The starting design is a 75-residue minibinder that lays its third and fourth helices against the C-terminal helices of a metal-sensing transcriptional repressor from Eggerthellaceae. Every structure and outcome here reflects how a prediction model sees the interface, and none comes from an experiment.

Target sequence: MASDGPLTDEKATATDDGARATEGGARDGAACPCRHKETPRDEELQADLQKRLNRVIGQLGGVKAMLDDNRYCGDVLVQLAAAESAVRSISSKLLQNHLETCVVEQIQRGNVEVVDEVMQLMRKFSR

Starting binder: MTAEELRELFEELMELRRSGMSKEDFKDEVKRRLRRRGVSPSELATIAARLVPMWENDGDEAAVEAVLDAIRGAR

Here is the predicted structure of the unmutated complex.
């Protein structure tokens, strides 16, 4: 079964964008100008984000182990709070970078609509 | 704006946010101060980025939203 255990949770993710979704042609073309970056993210930031994500994964693995060990719920909640804080820090760094790069570039090109997208993203995290 | 002016503005916004005014009054005041200083839309995006830690640390998005709203109102 796990002969090559890289349980990398393969990601059926790589669905090739799928459907040439022409559902509205230009609509699709203008849905999100920042869906894939054309220029690579800064290498130091990329490495930092990956390192932070790996740490969060380890923290959550620890939470799973605590649950399997029937640990006191208060202790589990403290660990979950630490993981939440770490995720929030990652989101903050991504948002800062997005504002400083993609958003500035879009505004300089006259596309101030990008601001509405950012505000909607923020609402998703501020609940 | 000079770097020093940006820092002063950032500190003003932080103090204003802690003054106890409502979120809506805060947003209106921020827009007025930014217009008075003639901050360009690109500078506003940069200021918003510097305010993200308030959102991160306090869960308070008002300062970032106020600056972003100022970009929209510059039309």
């Amino acid at each position: 079964m796990a002969s090559d255990g890289p349980l990398t949770d393969e990601k059926a993710t790589a669905t090739d964008d799928g459907a040439r979704a022409t559902e509205g042609g230009a609509r699709d073309g203008a849905a999100c100008p920042c869906r894939h970056k054309e220029t690579p993210r800064d290498e130091e930031l990329q490495a930092d984000l990956q390192k932070r994500l790996n740490r969060v994964i380890g923290q959550l693995g620890g939470v799973k182990a605590m649950l399997d060990d029937n640990r006191y719920c208060g202790d589990v909640l403290v660990q979950l709070a630490a993981a939440e804080s770490a995720v929030r820090s990652i989101s903050s760094k991504l948002l800062q970078n997005h504002l400083e790069t993609c958003v500035v570039e879009q505004i300089q090109r006259g596309n101030v609509e990008v601001v509405d997208e950012v505000m909607q993203l923020m609402r998703k995290f501020s609940r | 704006m000079t770097a020093e002016e940006l820092r002063e503005l950032f500190e003003e916004l932080m103090e204003l946010r802690r003054s106890g005014m409502s979120k809506e009054d805060f947003k209106d005041e921020v827009k007025r101060r930014l217009r008075r200083r003639g901050v360009s839309p690109s500078e506003l995006a940069t200021i918003a980025a510097r305010l993200v830690p308030m959102w991160e640390n306090d869960g308070d998005e008002a300062a970032v939203e106020a600056v972003l709203d100022a970009i929209r109102g510059a039309r």

The middle of the interface is largely hydrophobic. On the binder's third helix, Ala49 rests against target Leu99 and Glu100, while Val52 and Trp55 cover target Ser92 and Leu95. On the fourth, Val64, Leu68 and Ile71 follow a strip formed by target Met122, Met119, Val115 and Ile107. Alongside, binder Arg72 makes a salt bridge with target Asp116. Each variant is built on the best design so far, called the template, and compared with it.

Val52→Asn ranks worse than the starting design. The valine sits against target Ser92, Leu95 and Gln96, and with asparagine the model can no longer place the binder reliably. A polar amide probably gives up water here without finding good hydrogen-bond partners.

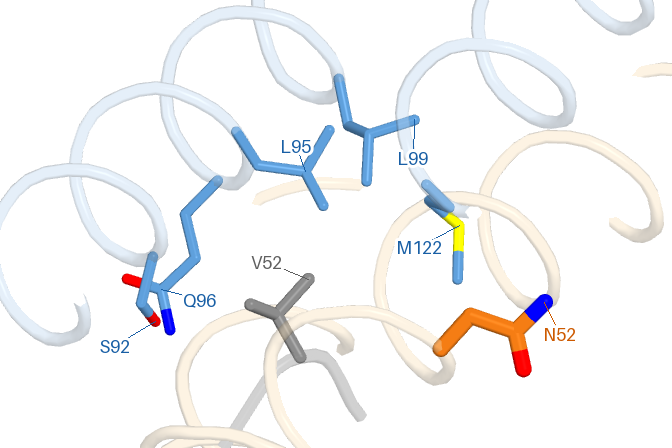
Val52→Asn overlaid on the earlier pose near target Ser92, Leu95 and Gln96, with the old side chain gray, the new one orange and target residues blue. In every panel, a dashed line is a polar contact in that particular model; only those that persist from model to model count as bonds in the text.

Ala49→Leu/Leu68→Phe is less likely to bind, by the model. Both mutations enlarge side chains already touching the target, Ala49 at Leu99 and Glu100, and Leu68 at Val115 and Met119. No dependable pose emerges. Crowding is plausible, but either mutation could be responsible.

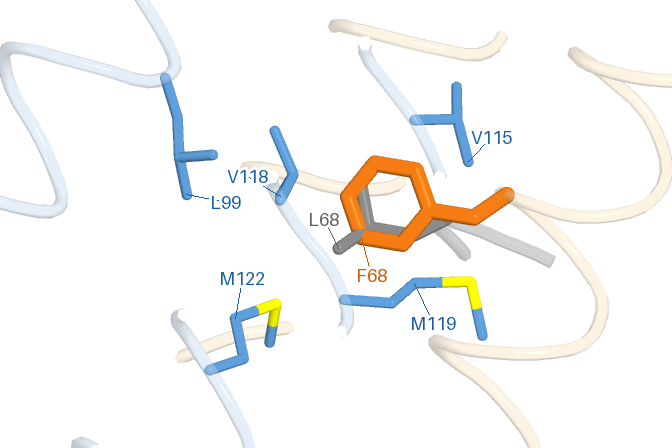
Leu68→Phe among target Leu99, Val115, Val118 and Met119.

Glu61→Asn, in the loop between the two contacting helices, ranks about the same. Asparagine keeps the contact with target Met122 and adds a hydrogen bond to Ser126, while binder Leu68 loses touch with Val115. The new bond brings no net gain, and the template stays.

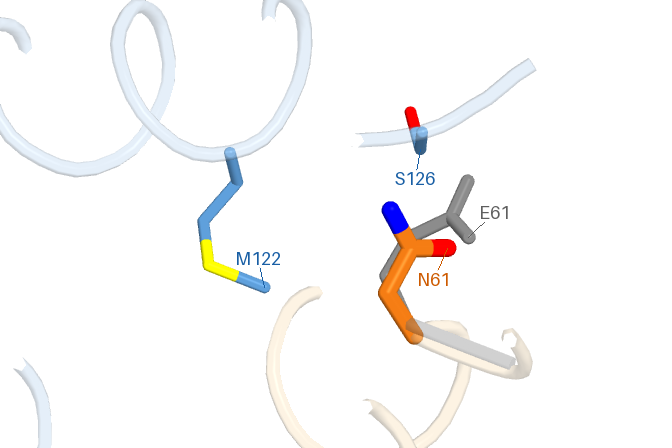
Glu61→Asn beside target Met122 and Ser126.

Leu68→Ile also leaves the ranking level. Isoleucine holds on to target Met119 and trades Val115 for Leu99 and Val118. The site appears to accept a differently branched aliphatic residue of the same size, though leucine is retained.

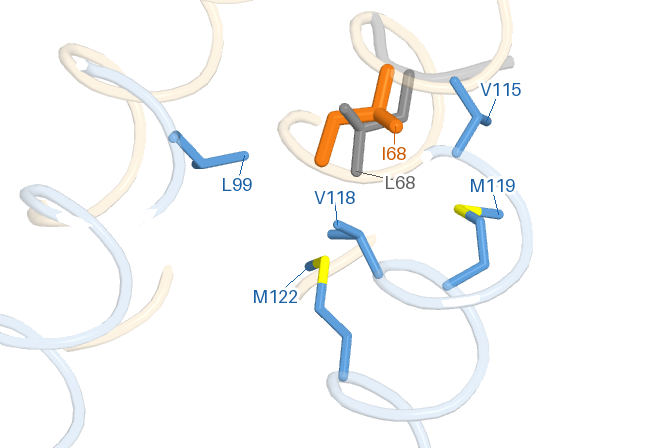
Leu68→Ile with target Leu99, Val115, Val118 and Met119.

Glu65→Asp is expected to make little difference and is not kept. Either acid only grazes target Met119 and Met122 from the fourth helix, so shortening the side chain probably has little to disturb.

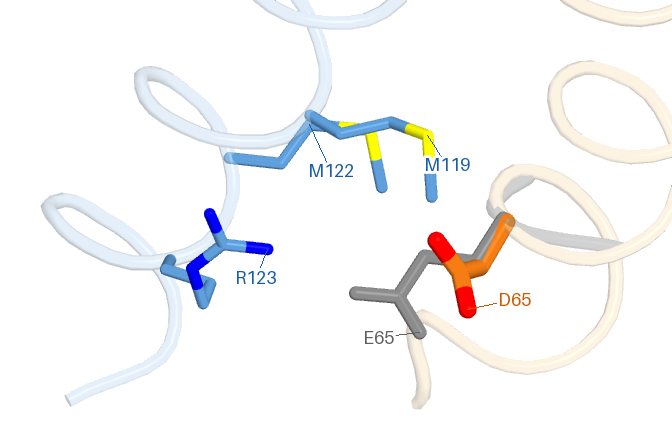
Glu65→Asp near target Met119, Met122 and Arg123.

Thr46→Leu/Trp55→Val ranks better and becomes the template. On the third helix, threonine hardly reaches target Val104, whereas leucine lies against both Val104 and Glu100. Valine gives up the tryptophan's contacts with target Ser91, Ser92, Leu95 and Phe125, along with its hydrogen bond to Ser126, and binder Pro53 now meets Gln96. The gain could come from added hydrophobic cover at 46, easier seating without the bulky ring at 55, or both.

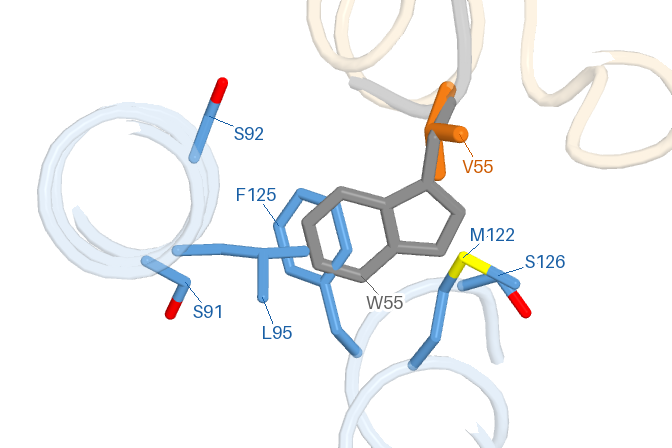
Trp55→Val facing target Ser92, Leu95, Phe125 and Ser126.

On this template, Leu68→Tyr is expected to hurt. Leucine touches target Met119, and with tyrosine the binder's placement becomes uncertain. Since isoleucine is tolerated, the likely difficulty is fitting a rigid ring and its hydroxyl into a nonpolar site.

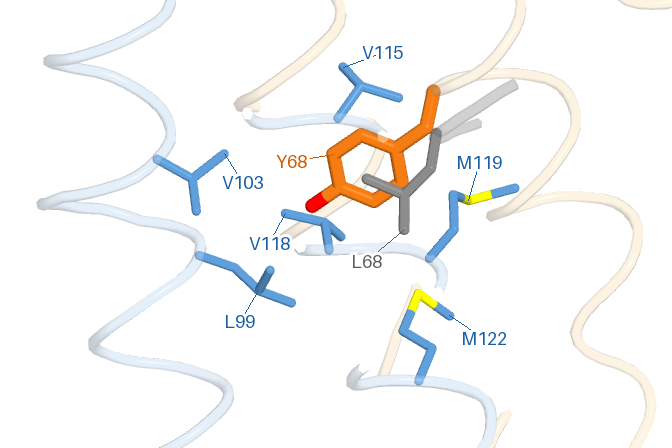
Leu68→Tyr among target Leu99, Val115, Val118 and Met119.

Leu68→Met/Ile71→Leu ranks worse. In the template, Leu68 meets target Met119 and Ile71 meets Ile107 and Val115, but the variant yields no trustworthy pose. Both replacements are hydrophobic, which suggests that shape matters along this helix, although the pair does not reveal at which position.

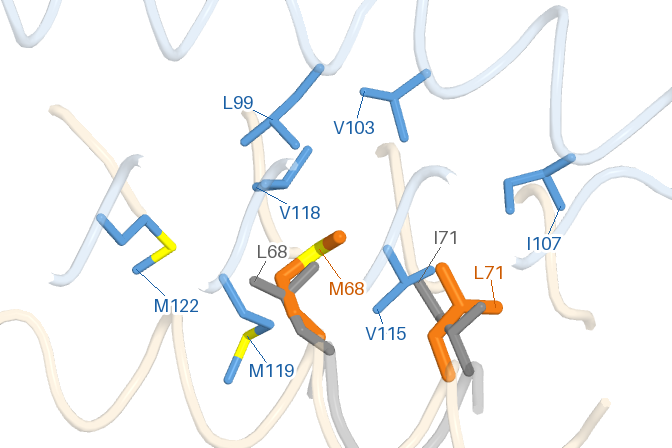
Leu68→Met/Ile71→Leu opposite target Ile107, Val115 and Met119.

With Ala49→Arg, the design is far less likely to bind, by the model. Alanine's methyl group tucks against target Leu99 and Glu100. Arginine might in principle pair with that glutamate, yet the model finds no convincing arrangement. There is probably too little room for a long, charged side chain, a reading that also fits the earlier pair containing Ala49→Leu.

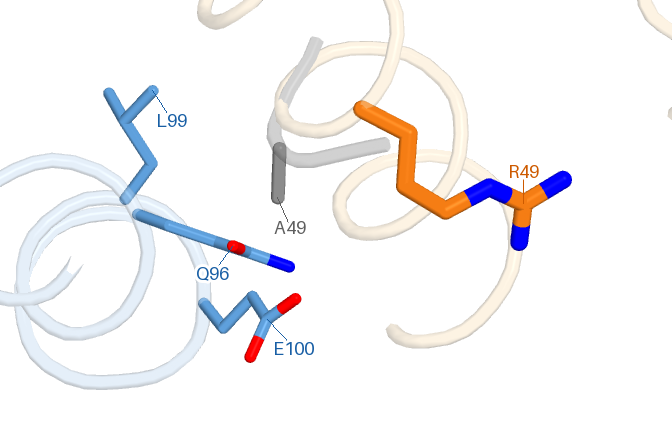
Ala49→Arg near target Gln96, Leu99 and Glu100.

Glu61→Tyr is expected to help, and it joins the template. Tyrosine keeps the glutamate's contact with target Met122, leans on Ser126 and forms a hydrogen bond with Ser92, while binder Leu68 picks up Leu99. Asparagine made a hydrogen bond from here without benefit, so the advantage probably lies in tyrosine's broad ring and longer reach.

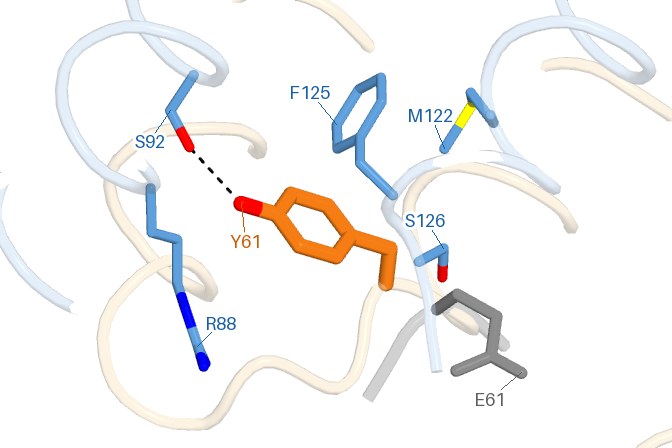
Glu61→Tyr with target Ser92, Met122, Phe125 and Ser126.

Ser42→Val/Ala45→Val ranks better, and both mutations are carried forward. Early in the third helix, residue 42 only skims target Val104, Ile107 and Gln108 before and after. At 45, valine closes onto target Leu99, Val103 and Val104, which alanine scarcely reaches. Elsewhere, binder Ile71 gains Val112 and Leu68 loses Met119. Filling the hydrophobic gap at 45 is the likelier explanation, though neither mutation is tested alone.

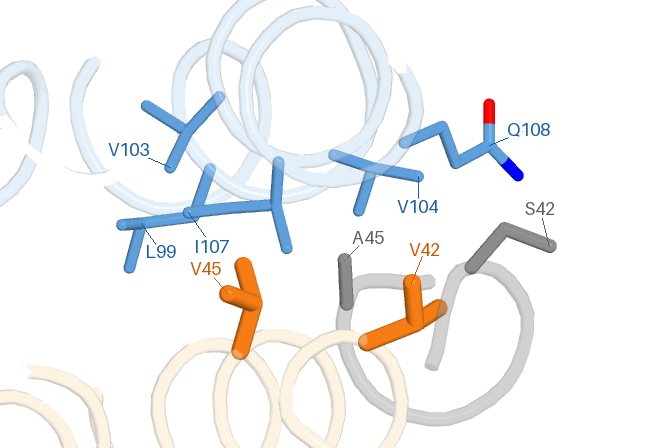
Ser42→Val/Ala45→Val along target Leu99, Val103, Val104 and Ile107.

Phe26→Ile/Val64→Ala is less likely to bind, by the model. Residue 26, in the binder's second helix, has no lasting target contact in either form, and alanine at 64 still touches target Met122. Nearby contacts rearrange: binder Tyr61 loses Ser126, Glu65 exchanges Met119 for a salt bridge with Arg123, and Leu68 gains Val118 and Met119. These mixed changes do not explain the decline, though smaller side chains may loosen the binder's own packing.

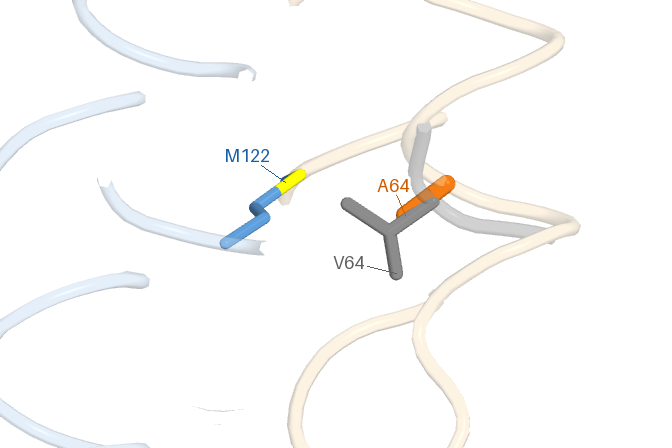
Val64→Ala beside target Met122.

Arg50→Lys/Arg75→Asn leaves the ranking essentially unchanged, and the template stands. Both basic residues at 50 merely brush target Gln96, and the terminal residue 75 has no consistent partner either way. Both positions appear peripheral.

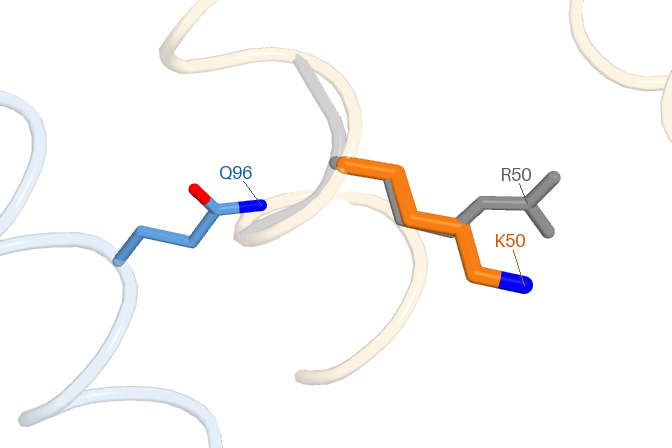
Arg50→Lys beside target Gln96.

Ala48→Trp/Asp69→Ile ranks worse. Where alanine just reaches target Leu99, tryptophan spreads from the third helix across Leu99, Val115, Val118, Met119 and Met122. Isoleucine at 69 loses the aspartate's contact with Met119. The binder also shifts, taking Glu56 off target Ser89 and Ser92 and breaking the hydrogen bond from Tyr61 to Ser92. The ring may act as a wedge, gaining its own contacts at the expense of others, but the mutation at 69 could contribute too.

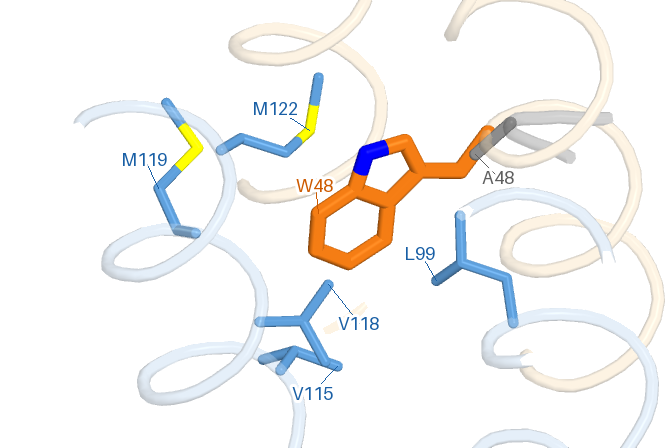
Ala48→Trp among target Leu99, Val115, Val118, Met119 and Met122.

Pro41→Phe/Ile71→Leu is about as likely to bind as the template, by the model, and is not adopted. Proline lies at the fringe of target Ile107, while phenylalanine reaches Val112. Leucine at 71 keeps target Val115 and swaps Val112 for Ile107, so hydrophobic cover is mostly redistributed. This hints that methionine at 68 was the trouble in Leu68→Met/Ile71→Leu, although the backgrounds differ.

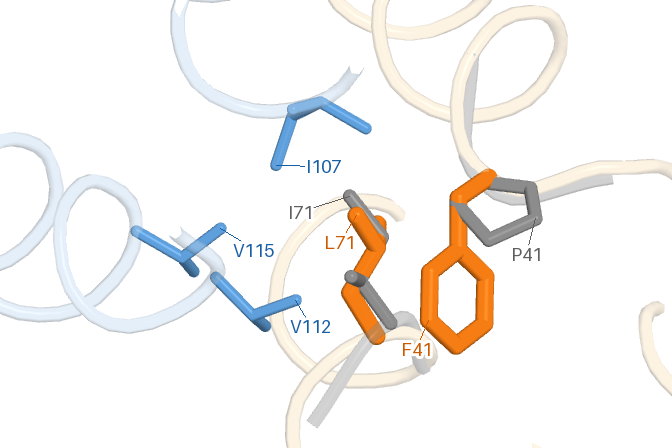
Pro41→Phe/Ile71→Leu around target Ile107, Val112 and Val115.

Glu65→Leu/Leu68→Trp is expected to hurt badly. In the template, Glu65 lies along target Met119 and Met122, and Leu68 touches Leu99. The variant cannot be placed with any certainty. Tryptophan is the stronger suspect, since the variants with phenylalanine or tyrosine at 68 also fall behind, but the effect of losing Glu65 is not separated.

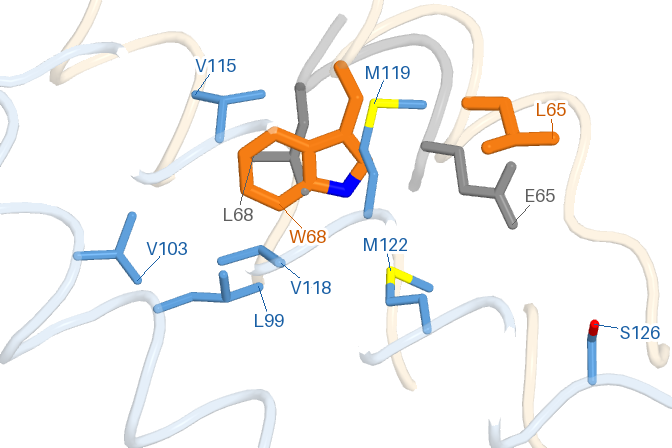
Glu65→Leu/Leu68→Trp opposite target Leu99, Val115, Met119 and Met122.

Val45→Arg ranks far worse. Arginine keeps target Val104 and reaches Ile107 but abandons Leu99 and Val103. Binder Leu46 also loses Val104, and Ile71 loses Val112. The charged group probably cannot settle into the nonpolar patch that valine fills, and it seems to disturb the surrounding packing.

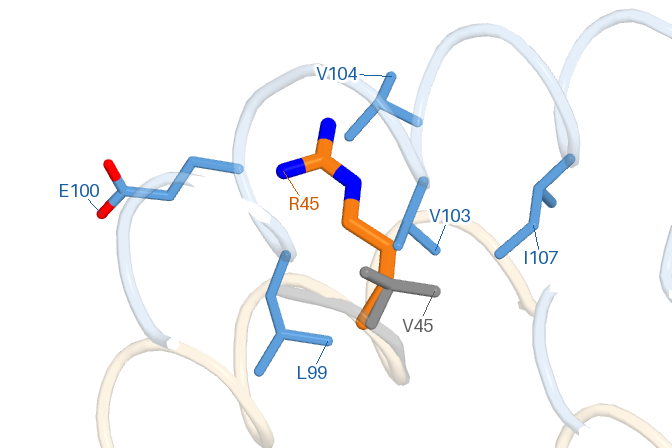
Val45→Arg with target Leu99, Val103, Val104 and Ile107.

The best design carries Ser42→Val/Ala45→Val/Thr46→Leu/Trp55→Val/Glu61→Tyr. It ranks far better than the starting design, and its interface is predicted with confidence.

Final binder: MTAEELRELFEELMELRRSGMSKEDFKDEVKRRLRRRGVSPVELVLIAARLVPMVENDGDYAAVEAVLDAIRGAR

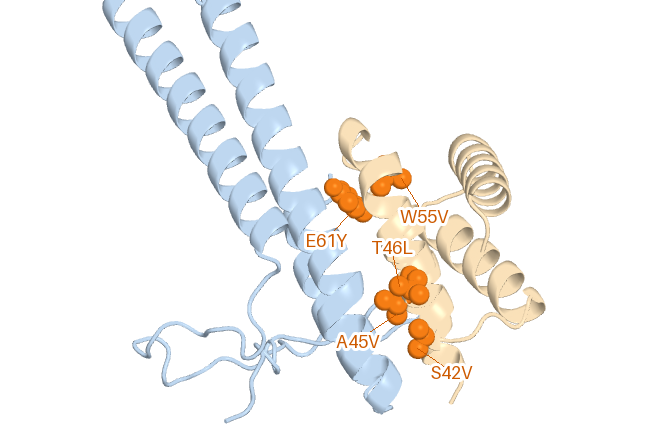
The final complex, with the target pale blue, the binder pale orange and the side chains that differ from the start as orange spheres.

The predictions favor a binder that covers the target's hydrophobic face with closely fitted, modest side chains. On the third helix, that means valine at 45 against target Leu99, Val103 and Val104, alanine at 49 against Leu99 and Glu100, and a nonpolar valine at 52 against Ser92 and Leu95. Leucine at 46 and valine at 55 are favored as a pair. On the fourth helix, leucine or isoleucine suits 68, flanked by Val64 on target Met122 and a branched aliphatic residue at 71 on Val115.

Toward the edges, the predictions favor tyrosine at loop position 61, spanning target Ser92 and Met122. The final model also pairs binder Glu56 with target Ser92 and binder Arg72 with target Asp116, though neither is tested by mutation. The substitutions to avoid are arginine at 45 or 49, asparagine at 52 and aromatic rings at 68. Paired mutations also argue for caution with added bulk at 48 or 49, methionine at 68, and smaller residues at 26 and 64.